Side-chain changes in a minibinder designed against acylphosphatase

The target is acylphosphatase, with the sequence: MKSCVHVIITGRVQGVWFRASTKQKAKQLKLDGWVRNNPDGNVEAVFEGDESLIKEMLKWCHSGPPLAKVTNVEVNYEEPSNGFDGFFIK

The starting design is a minibinder of 71 residues: MKFLDWLNEKVKKFKDVKKAQKFGVKEMKKLMKKYGVKYDKSFEPGQDDDGVDKMVIFLEKNYPDVAEKLL

Here is the predicted structure of the unmutated complex.
């Protein structure tokens, strides 16, 4: 079943190659979407794909790469757009 | 072993985040040189902020075959 989630990741999450690590994990899980650093210090992402694999992606987001200290992961489910072709760092 | 997997394993030993950030940038630059990636000085990655992420973006955009092999 296809789902789409919008995610805000809070903590010490910028400057620790969170975006590159997110892309690597999303590609392994065959998820489309994007990830970016927000000016407020958060990491923002969209993941679109199989719901069971999105749940695995979200589990990873609570930890992130080794240098990250994630304190919160806000998740909002959205309608699948089918407008993504791959996963990109913005 | 992909570079990012290797890098993430190596930085688990660092206690200073800024030293780990500089190590990551330094190792990514070495890797790009090793594979003959032409590095434009006008695209200067940061040493302790977005440096590794910026180099990943640069590699995927300009050297996709290398990026596929390494990332």
């Amino acid at each position: 079943m296809k789902s789409c989630v919008h995610v805000i990741i809070t903590g010490r999450v910028q400057g620790v190659w969170f975006r590159a690590s997110t892309k690597q994990k999303a590609k392994q899980l065959k998820l489309d979407g994007w990830v970016r650093n927000n000016p407020d210090g958060n990491v923002e992402a969209v993941f679109e794909g199989d719901e069971s694999l999105i749940k695995e992606m979200l589990k990873w987001c609570h930890s992130g790469p080794p240098l990250a200290k994630v304190t919160n992961v806000e998740v909002n489910y959205e309608e699948p757009s089918n407008g993504f072709d791959g996963f990109f760092i913005k | 072993m992909k570079f990012l997997d290797w890098l993430n394993e190596k930085v688990k030993k660092f206690k200073d985040v800024k030293k780990a950030q500089k190590f990551g940038v330094k190792e990514m630059k070495k890797l790009m040189k090793k594979y003959g990636v032409k590095y434009d000085k006008s695209f200067e990655p940061g040493q302790d902020d977005d440096g590794v992420d910026k180099m990943v973006i640069f590699l995927e955009k300009n050297y996709p075959d290398v990026a596929e092999k390494l990332l």

All structures and binding outcomes described here are predictions from a computer model, and none has been measured.

The first mutant changes binder glycine 24 to alanine and ranks higher than the starting design, becoming the running best. Gly24, in helix 2, only grazes target Trp17, whereas alanine rests against it. The added methyl group probably fills a small space beside the indole ring.

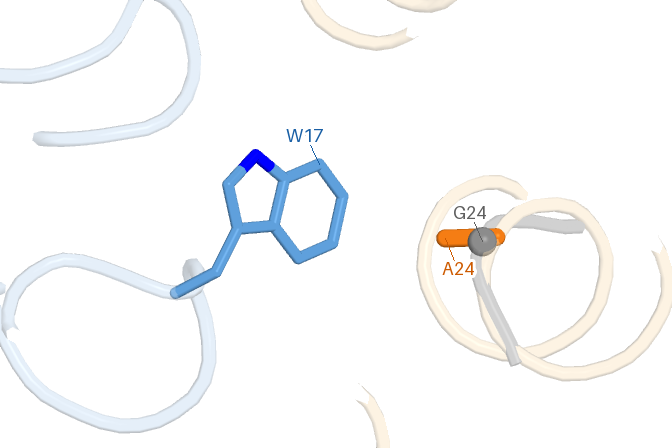
Glycine 24 to alanine beside target Trp17, with the old side chain in gray, the new one in orange and target residues in blue. Only one of the repeated predictions is pictured each time, with dashes for its possible hydrogen bonds; the text follows the consensus of the predictions, so the two can differ.

Changing valine 17 to glycine together with glutamate 60 to aspartate lowers predicted affinity. Binder position 17 loses its faint contact with target Arg12. In helix 3, the shorter Asp60 keeps the salt bridge to target Lys23 but no longer lies against it. Either loss could be responsible, and a new salt bridge from binder Glu68 to target Lys27 does not compensate.

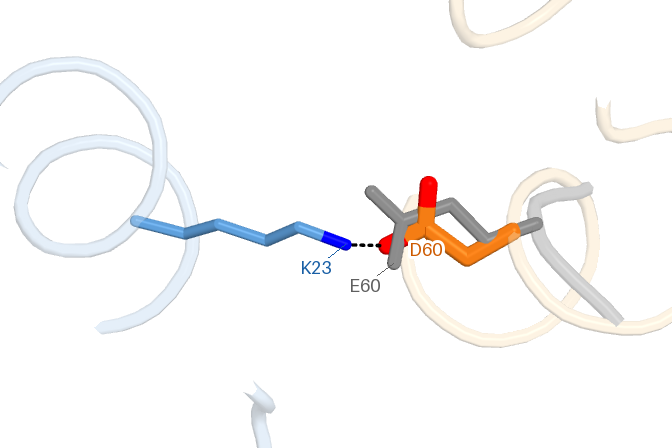
Glutamate 60 to aspartate, with target Lys23.

Leucine 7 to phenylalanine, in helix 1, gives a far poorer predicted binder than the running best. Both side chains contact target Trp17, but binder Ala24 now loses that tryptophan and binder Val56 loses target Ala20. The larger, rigid ring may disturb the fit of its neighbours.

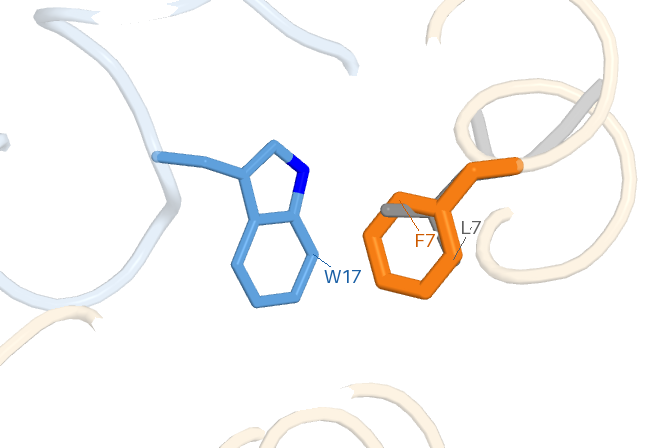
Leucine 7 to phenylalanine, with target Trp17.

Glycine 51 to alanine leaves the ranking essentially unchanged and is not kept. Neither residue makes a lasting contact with the target from this position in helix 3.

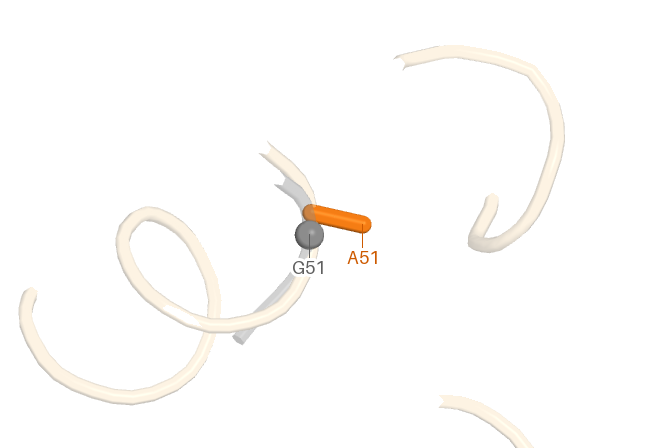
Glycine 51 to alanine, with no target residue near enough to draw.

Asparagine 8 to lysine is predicted to weaken binding greatly. From helix 1, Asn8 hydrogen-bonds to target Trp17 and sits against target Pro66. Lysine retains the proline contact but bonds to target Gln24 instead, which appears to be a poor exchange for the bond to the tryptophan.

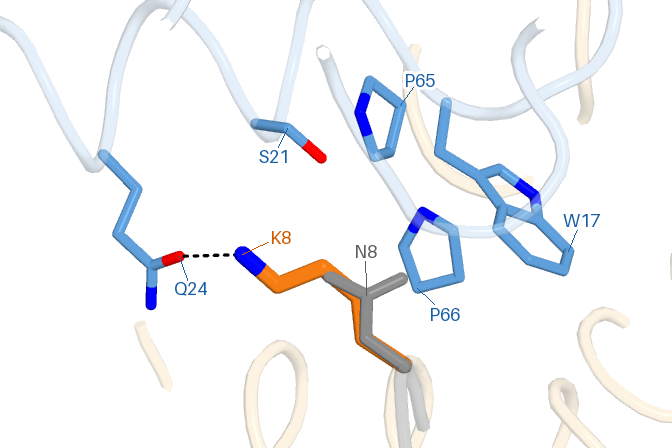
Asparagine 8 to lysine, with target Trp17, Gln24 and Pro66.

A mutant combining alanine 24 to glycine with glutamate 68 to valine ranks lower. Binder position 24 returns to a marginal contact with target Trp17, and position 68, in helix 4, gives up its light touch on target Lys27. The result agrees with the earlier benefit of Ala24, although the valine may also contribute.

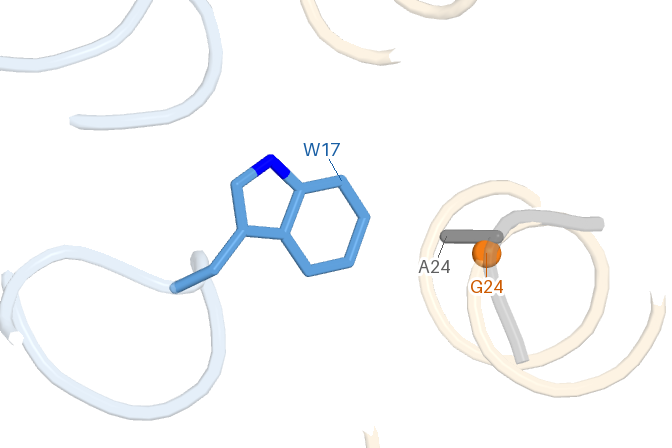
Alanine 24 to glycine, with target Trp17.

With leucine 7 changed to lysine, predicted affinity is much lower. Lysine still lies along target Trp17, but binder Asn8 loses its hydrogen bond to that residue, and binder Val56 parts from target Ala20. A flexible, charged side chain seems unable to support the surrounding contacts as compact, nonpolar leucine does.

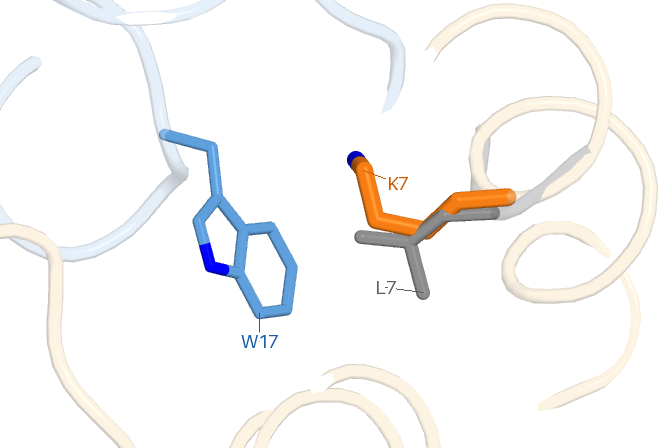
Leucine 7 to lysine, with target Trp17.

Serine 42 to threonine ranks about level with the running best, so serine stays. This binder loop position has no stable contact with the target, with or without the extra methyl group.

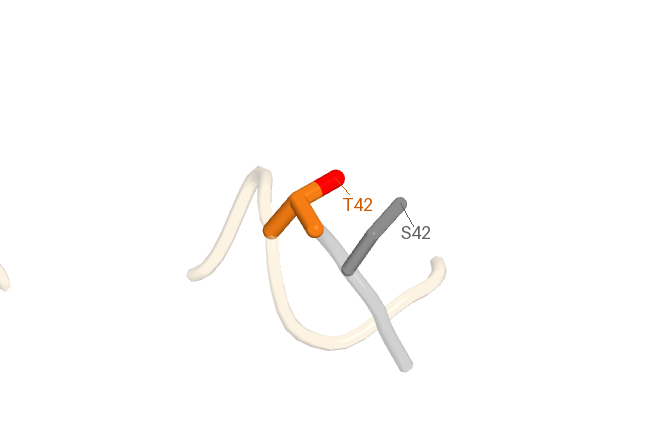
Serine 42 to threonine, with no target residue close enough to show.

Asparagine 8 to methionine is inferior by the score. Methionine leans on target Trp17 and Pro66 but lacks the hydrogen bond made by the amide. Binder Leu7 also loses target Trp17, and binder Val56 loses target Ala20. Nonpolar contact at this position apparently replaces only part of what asparagine provides.

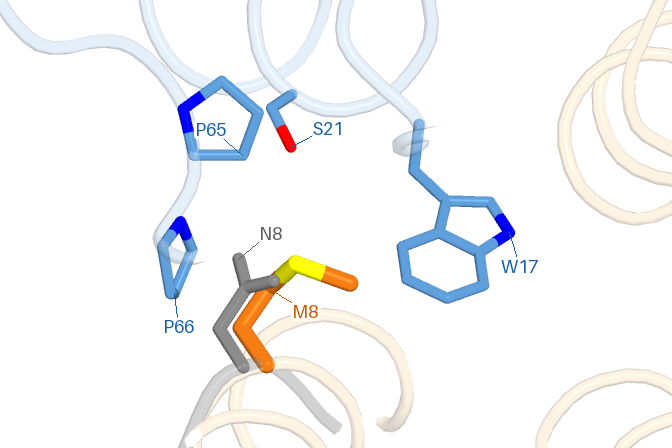
Asparagine 8 to methionine, with target Trp17 and Pro66.

Changing glutamine 21 to arginine along with aspartate 49 to proline is predicted to strengthen binding, and both changes join Ala24 in the running best. In helix 2, Arg21 preserves the hydrogen bond to the backbone of target Gly15 and also settles against that residue. Binder Pro49, like the aspartate, only skims Gly15, though it may stiffen its own loop. Because the changes come together, neither can be given the credit.

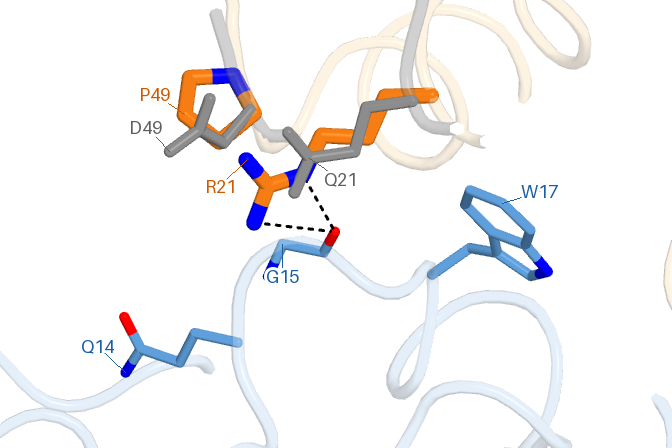
Glutamine 21 to arginine and aspartate 49 to proline, with target Gln14, Gly15 and Trp17.

Valine 17 to tyrosine, paired with arginine 21 to tyrosine, ranks lower than the new running best. Binder Tyr17 goes beyond the valine's faint contacts, meeting target Arg12 and Leu67 and bonding to the Gly15 backbone, while binder Leu4 and Leu71 also gain contacts. Binder Tyr21, however, loses the arginine's hydrogen bond and close fit to Gly15. That loss may outweigh the gains, but the two changes are not tested separately.

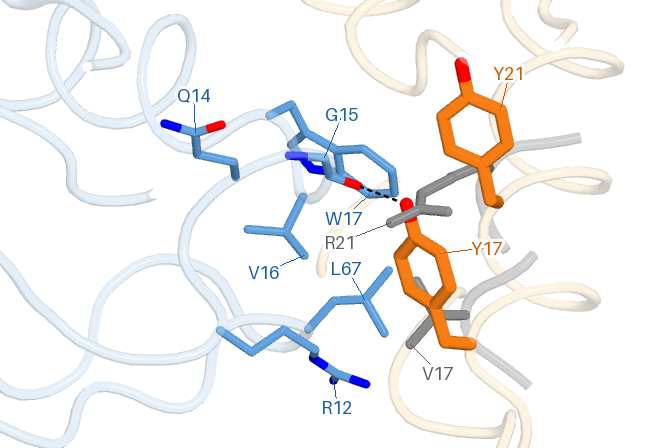
Valine 17 to tyrosine and arginine 21 to tyrosine, with target Arg12, Gly15, Trp17 and Leu67.

Aspartate 53 to glutamate, in helix 3, yields a poorer predicted binder. Asp53 lies against target Trp17 and Arg19, forms a salt bridge with the arginine and bonds to the backbone of target Ala20. Glutamate keeps all this and adds backbone bonds to target Phe18 and Arg19. Meanwhile binder Asp50 trades its bond to target Gly15 for a salt bridge with Arg19, and binder Val56 loses target Ala20. The longer side chain may make its bonds at the expense of its neighbours.

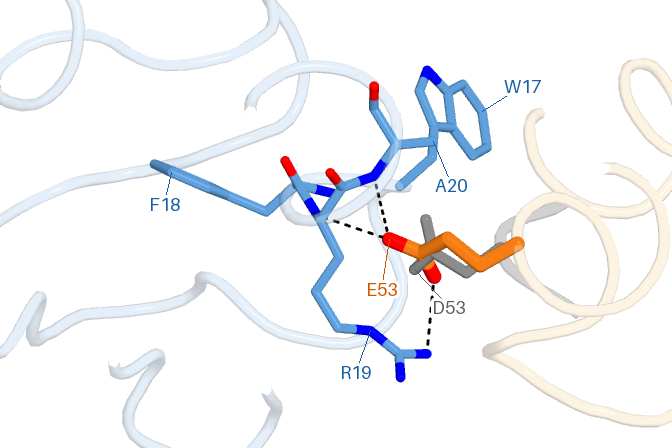
Aspartate 53 to glutamate, with target Trp17, Phe18, Arg19 and Ala20.

Predicted affinity is far lower when aspartate 50 changes to serine. From its loop, Asp50 hydrogen-bonds to target Asn37 and the backbone of target Gly15, whereas serine only brushes these residues and target Arg19. Serine is probably too short to span the site, and it lacks a negative charge to complement the arginine.

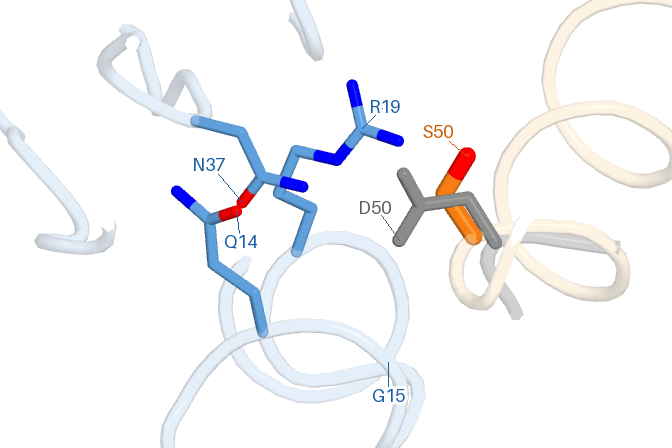
Aspartate 50 to serine, with target Gly15, Arg19 and Asn37.

Aspartate 5 to tryptophan is predicted to weaken binding. The hydrogen bond from this helix 1 position to target Gln24 gives way to a glancing contact, although binder Asp50 gains a salt bridge with target Arg19. A small polar partner seems to suit the glutamine better than a bulky ring.

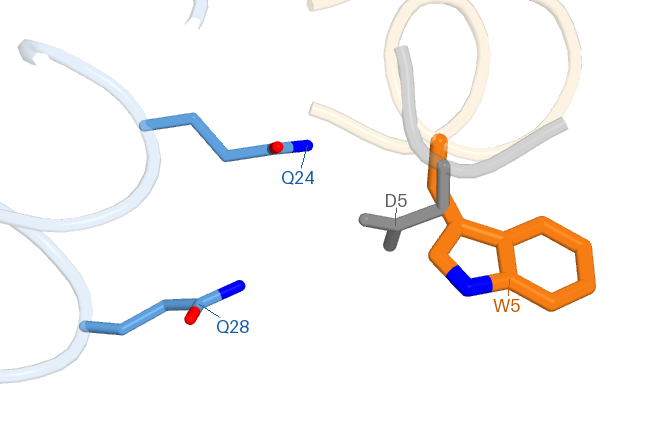
Aspartate 5 to tryptophan, with target Gln24 and Gln28.

The valine 52 to phenylalanine mutant ranks lower. Either residue reaches target Trp17 from helix 3, but with phenylalanine, binder Asp50 and Asp53 lose their bonds to the backbone of target Gly15 and Ala20, respectively. Asp50 does gain the salt bridge with target Arg19. The extra bulk plausibly shifts both aspartates.

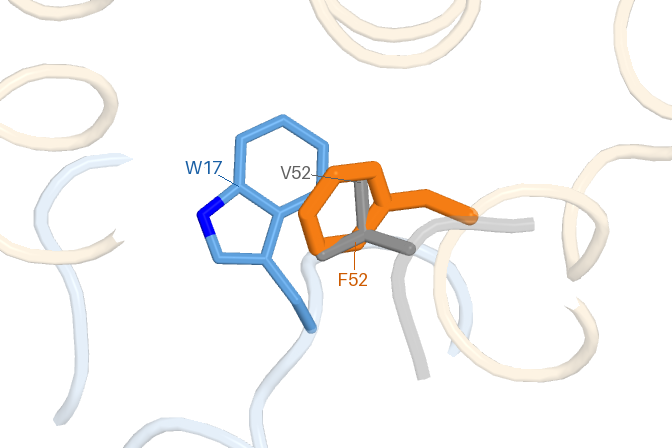
Valine 52 to phenylalanine, with target Trp17.

Valine 17 to aspartate is far inferior by the score. Light contacts with target Arg12, Gly15 and Val16 are replaced by a salt bridge to Arg12, while binder Arg21 no longer rests against Gly15. The new charge may draw Arg21 out of place, but the contacts do not fully explain so large a drop.

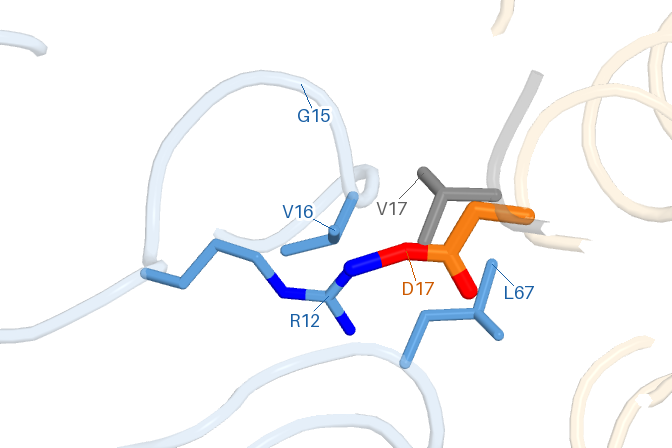
Valine 17 to aspartate, with target Arg12, Gly15, Val16 and Leu67.

Methionine 28 to phenylalanine makes a better predicted binder and is carried into the running best. Neither side chain at this helix 2 position has a persistent target contact. Binder Ala20 loses its contact with target Leu67, and binder Asp50 gains the salt bridge with target Arg19. That bridge also appears in lower-ranking mutants, so the contacts leave the gain unexplained. Firmer packing within the binder is one possibility.

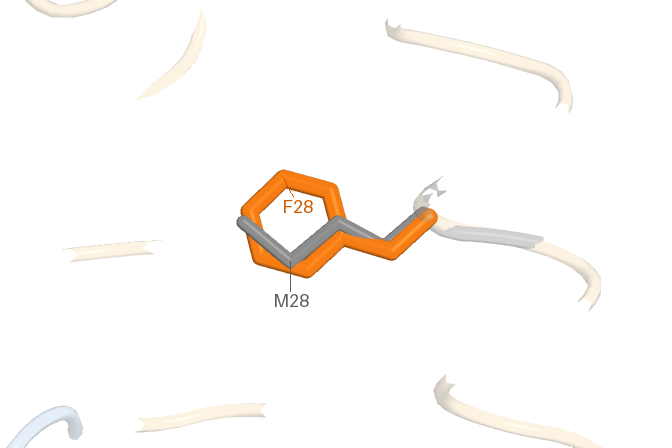
Methionine 28 to phenylalanine, with no target residue near enough to draw.

Leucine 7 to tryptophan ranks far lower than this running best. The new ring still meets target Trp17, but binder Asn8 and Val11 lose their respective hydrogen bond and nonpolar contact with it. Val11 also replaces binder Lys12 against target Pro66. As with phenylalanine and lysine, the cost seems to lie in disturbed neighbouring contacts.

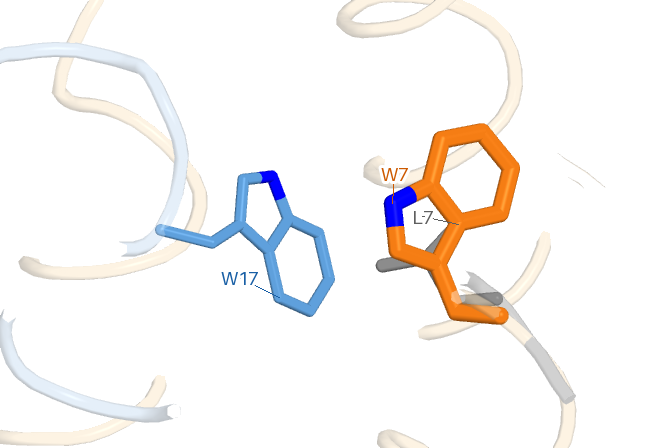
Leucine 7 to tryptophan, with target Trp17.

Changing asparagine 8 to isoleucine sharply lowers predicted affinity. Isoleucine lies against target Gln24, giving up both the hydrogen bond to target Trp17 and the contact with target Pro66. Binder Leu4, Val11 and Asp53 lose contacts, while Val17, Val56 and Leu71 gain others. Every replacement tried for Asn8 loses the Trp17 bond, suggesting that it helps position helix 1.

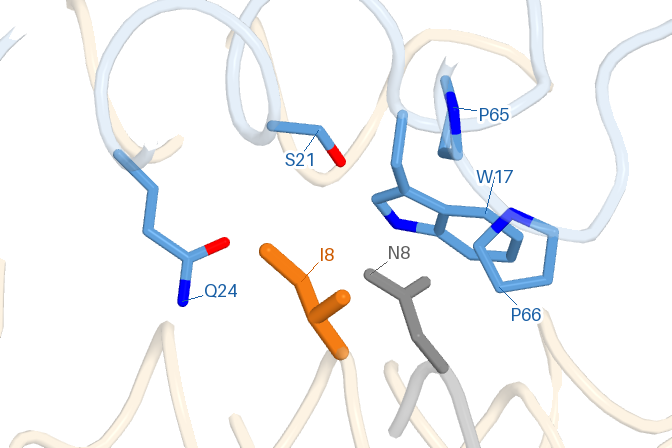
Asparagine 8 to isoleucine, with target Trp17, Gln24 and Pro66.

The best design overall carries glycine 24 to alanine, glutamine 21 to arginine, aspartate 49 to proline and methionine 28 to phenylalanine. It ranks far higher than the starting design, and its interface is predicted with confidence.

Its sequence is: MKFLDWLNEKVKKFKDVKKARKFAVKEFKKLMKKYGVKYDKSFEPGQDPDGVDKMVIFLEKNYPDVAEKLL

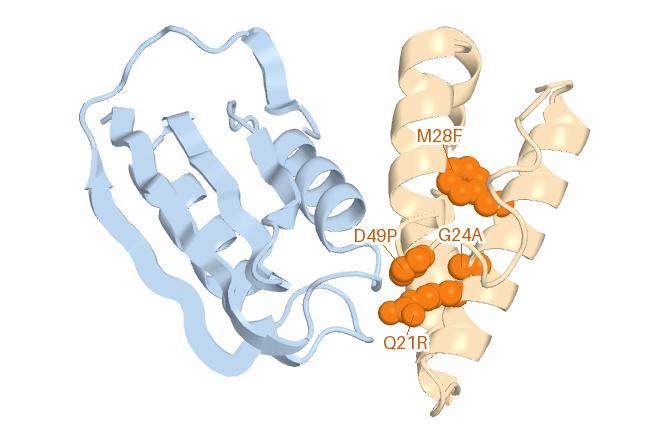
The final complex, with the target in pale blue, the binder in pale orange and the side chains that differ from the start as orange spheres.

The predictions favor a binder that surrounds target Trp17 with modest nonpolar side chains, here Leu7, Val11, Ala24 and Val52, and hydrogen-bonds to it through Asn8. They also favor aspartates at binder positions 50 and 53, facing target Arg19, Asn37 and the nearby backbone. Around these, binder Asp5 bonds to target Gln24, binder Glu60 pairs with target Lys23, and binder Leu4, Val56 and Ile57 cover target Ala20 and Ile89. Binder Arg21, against target Gly15, is favored jointly with Pro49, and Phe28 appears to help indirectly.

The predictions disfavor aromatic bulk at binder positions 5, 7 and 52, lysine at 7, aspartate at 17, replacing Asn8, shortening Asp50 to serine and lengthening Asp53. On this target, an added hydrogen bond or salt bridge does not by itself raise predicted affinity, so each is best weighed against the contacts it displaces around Trp17.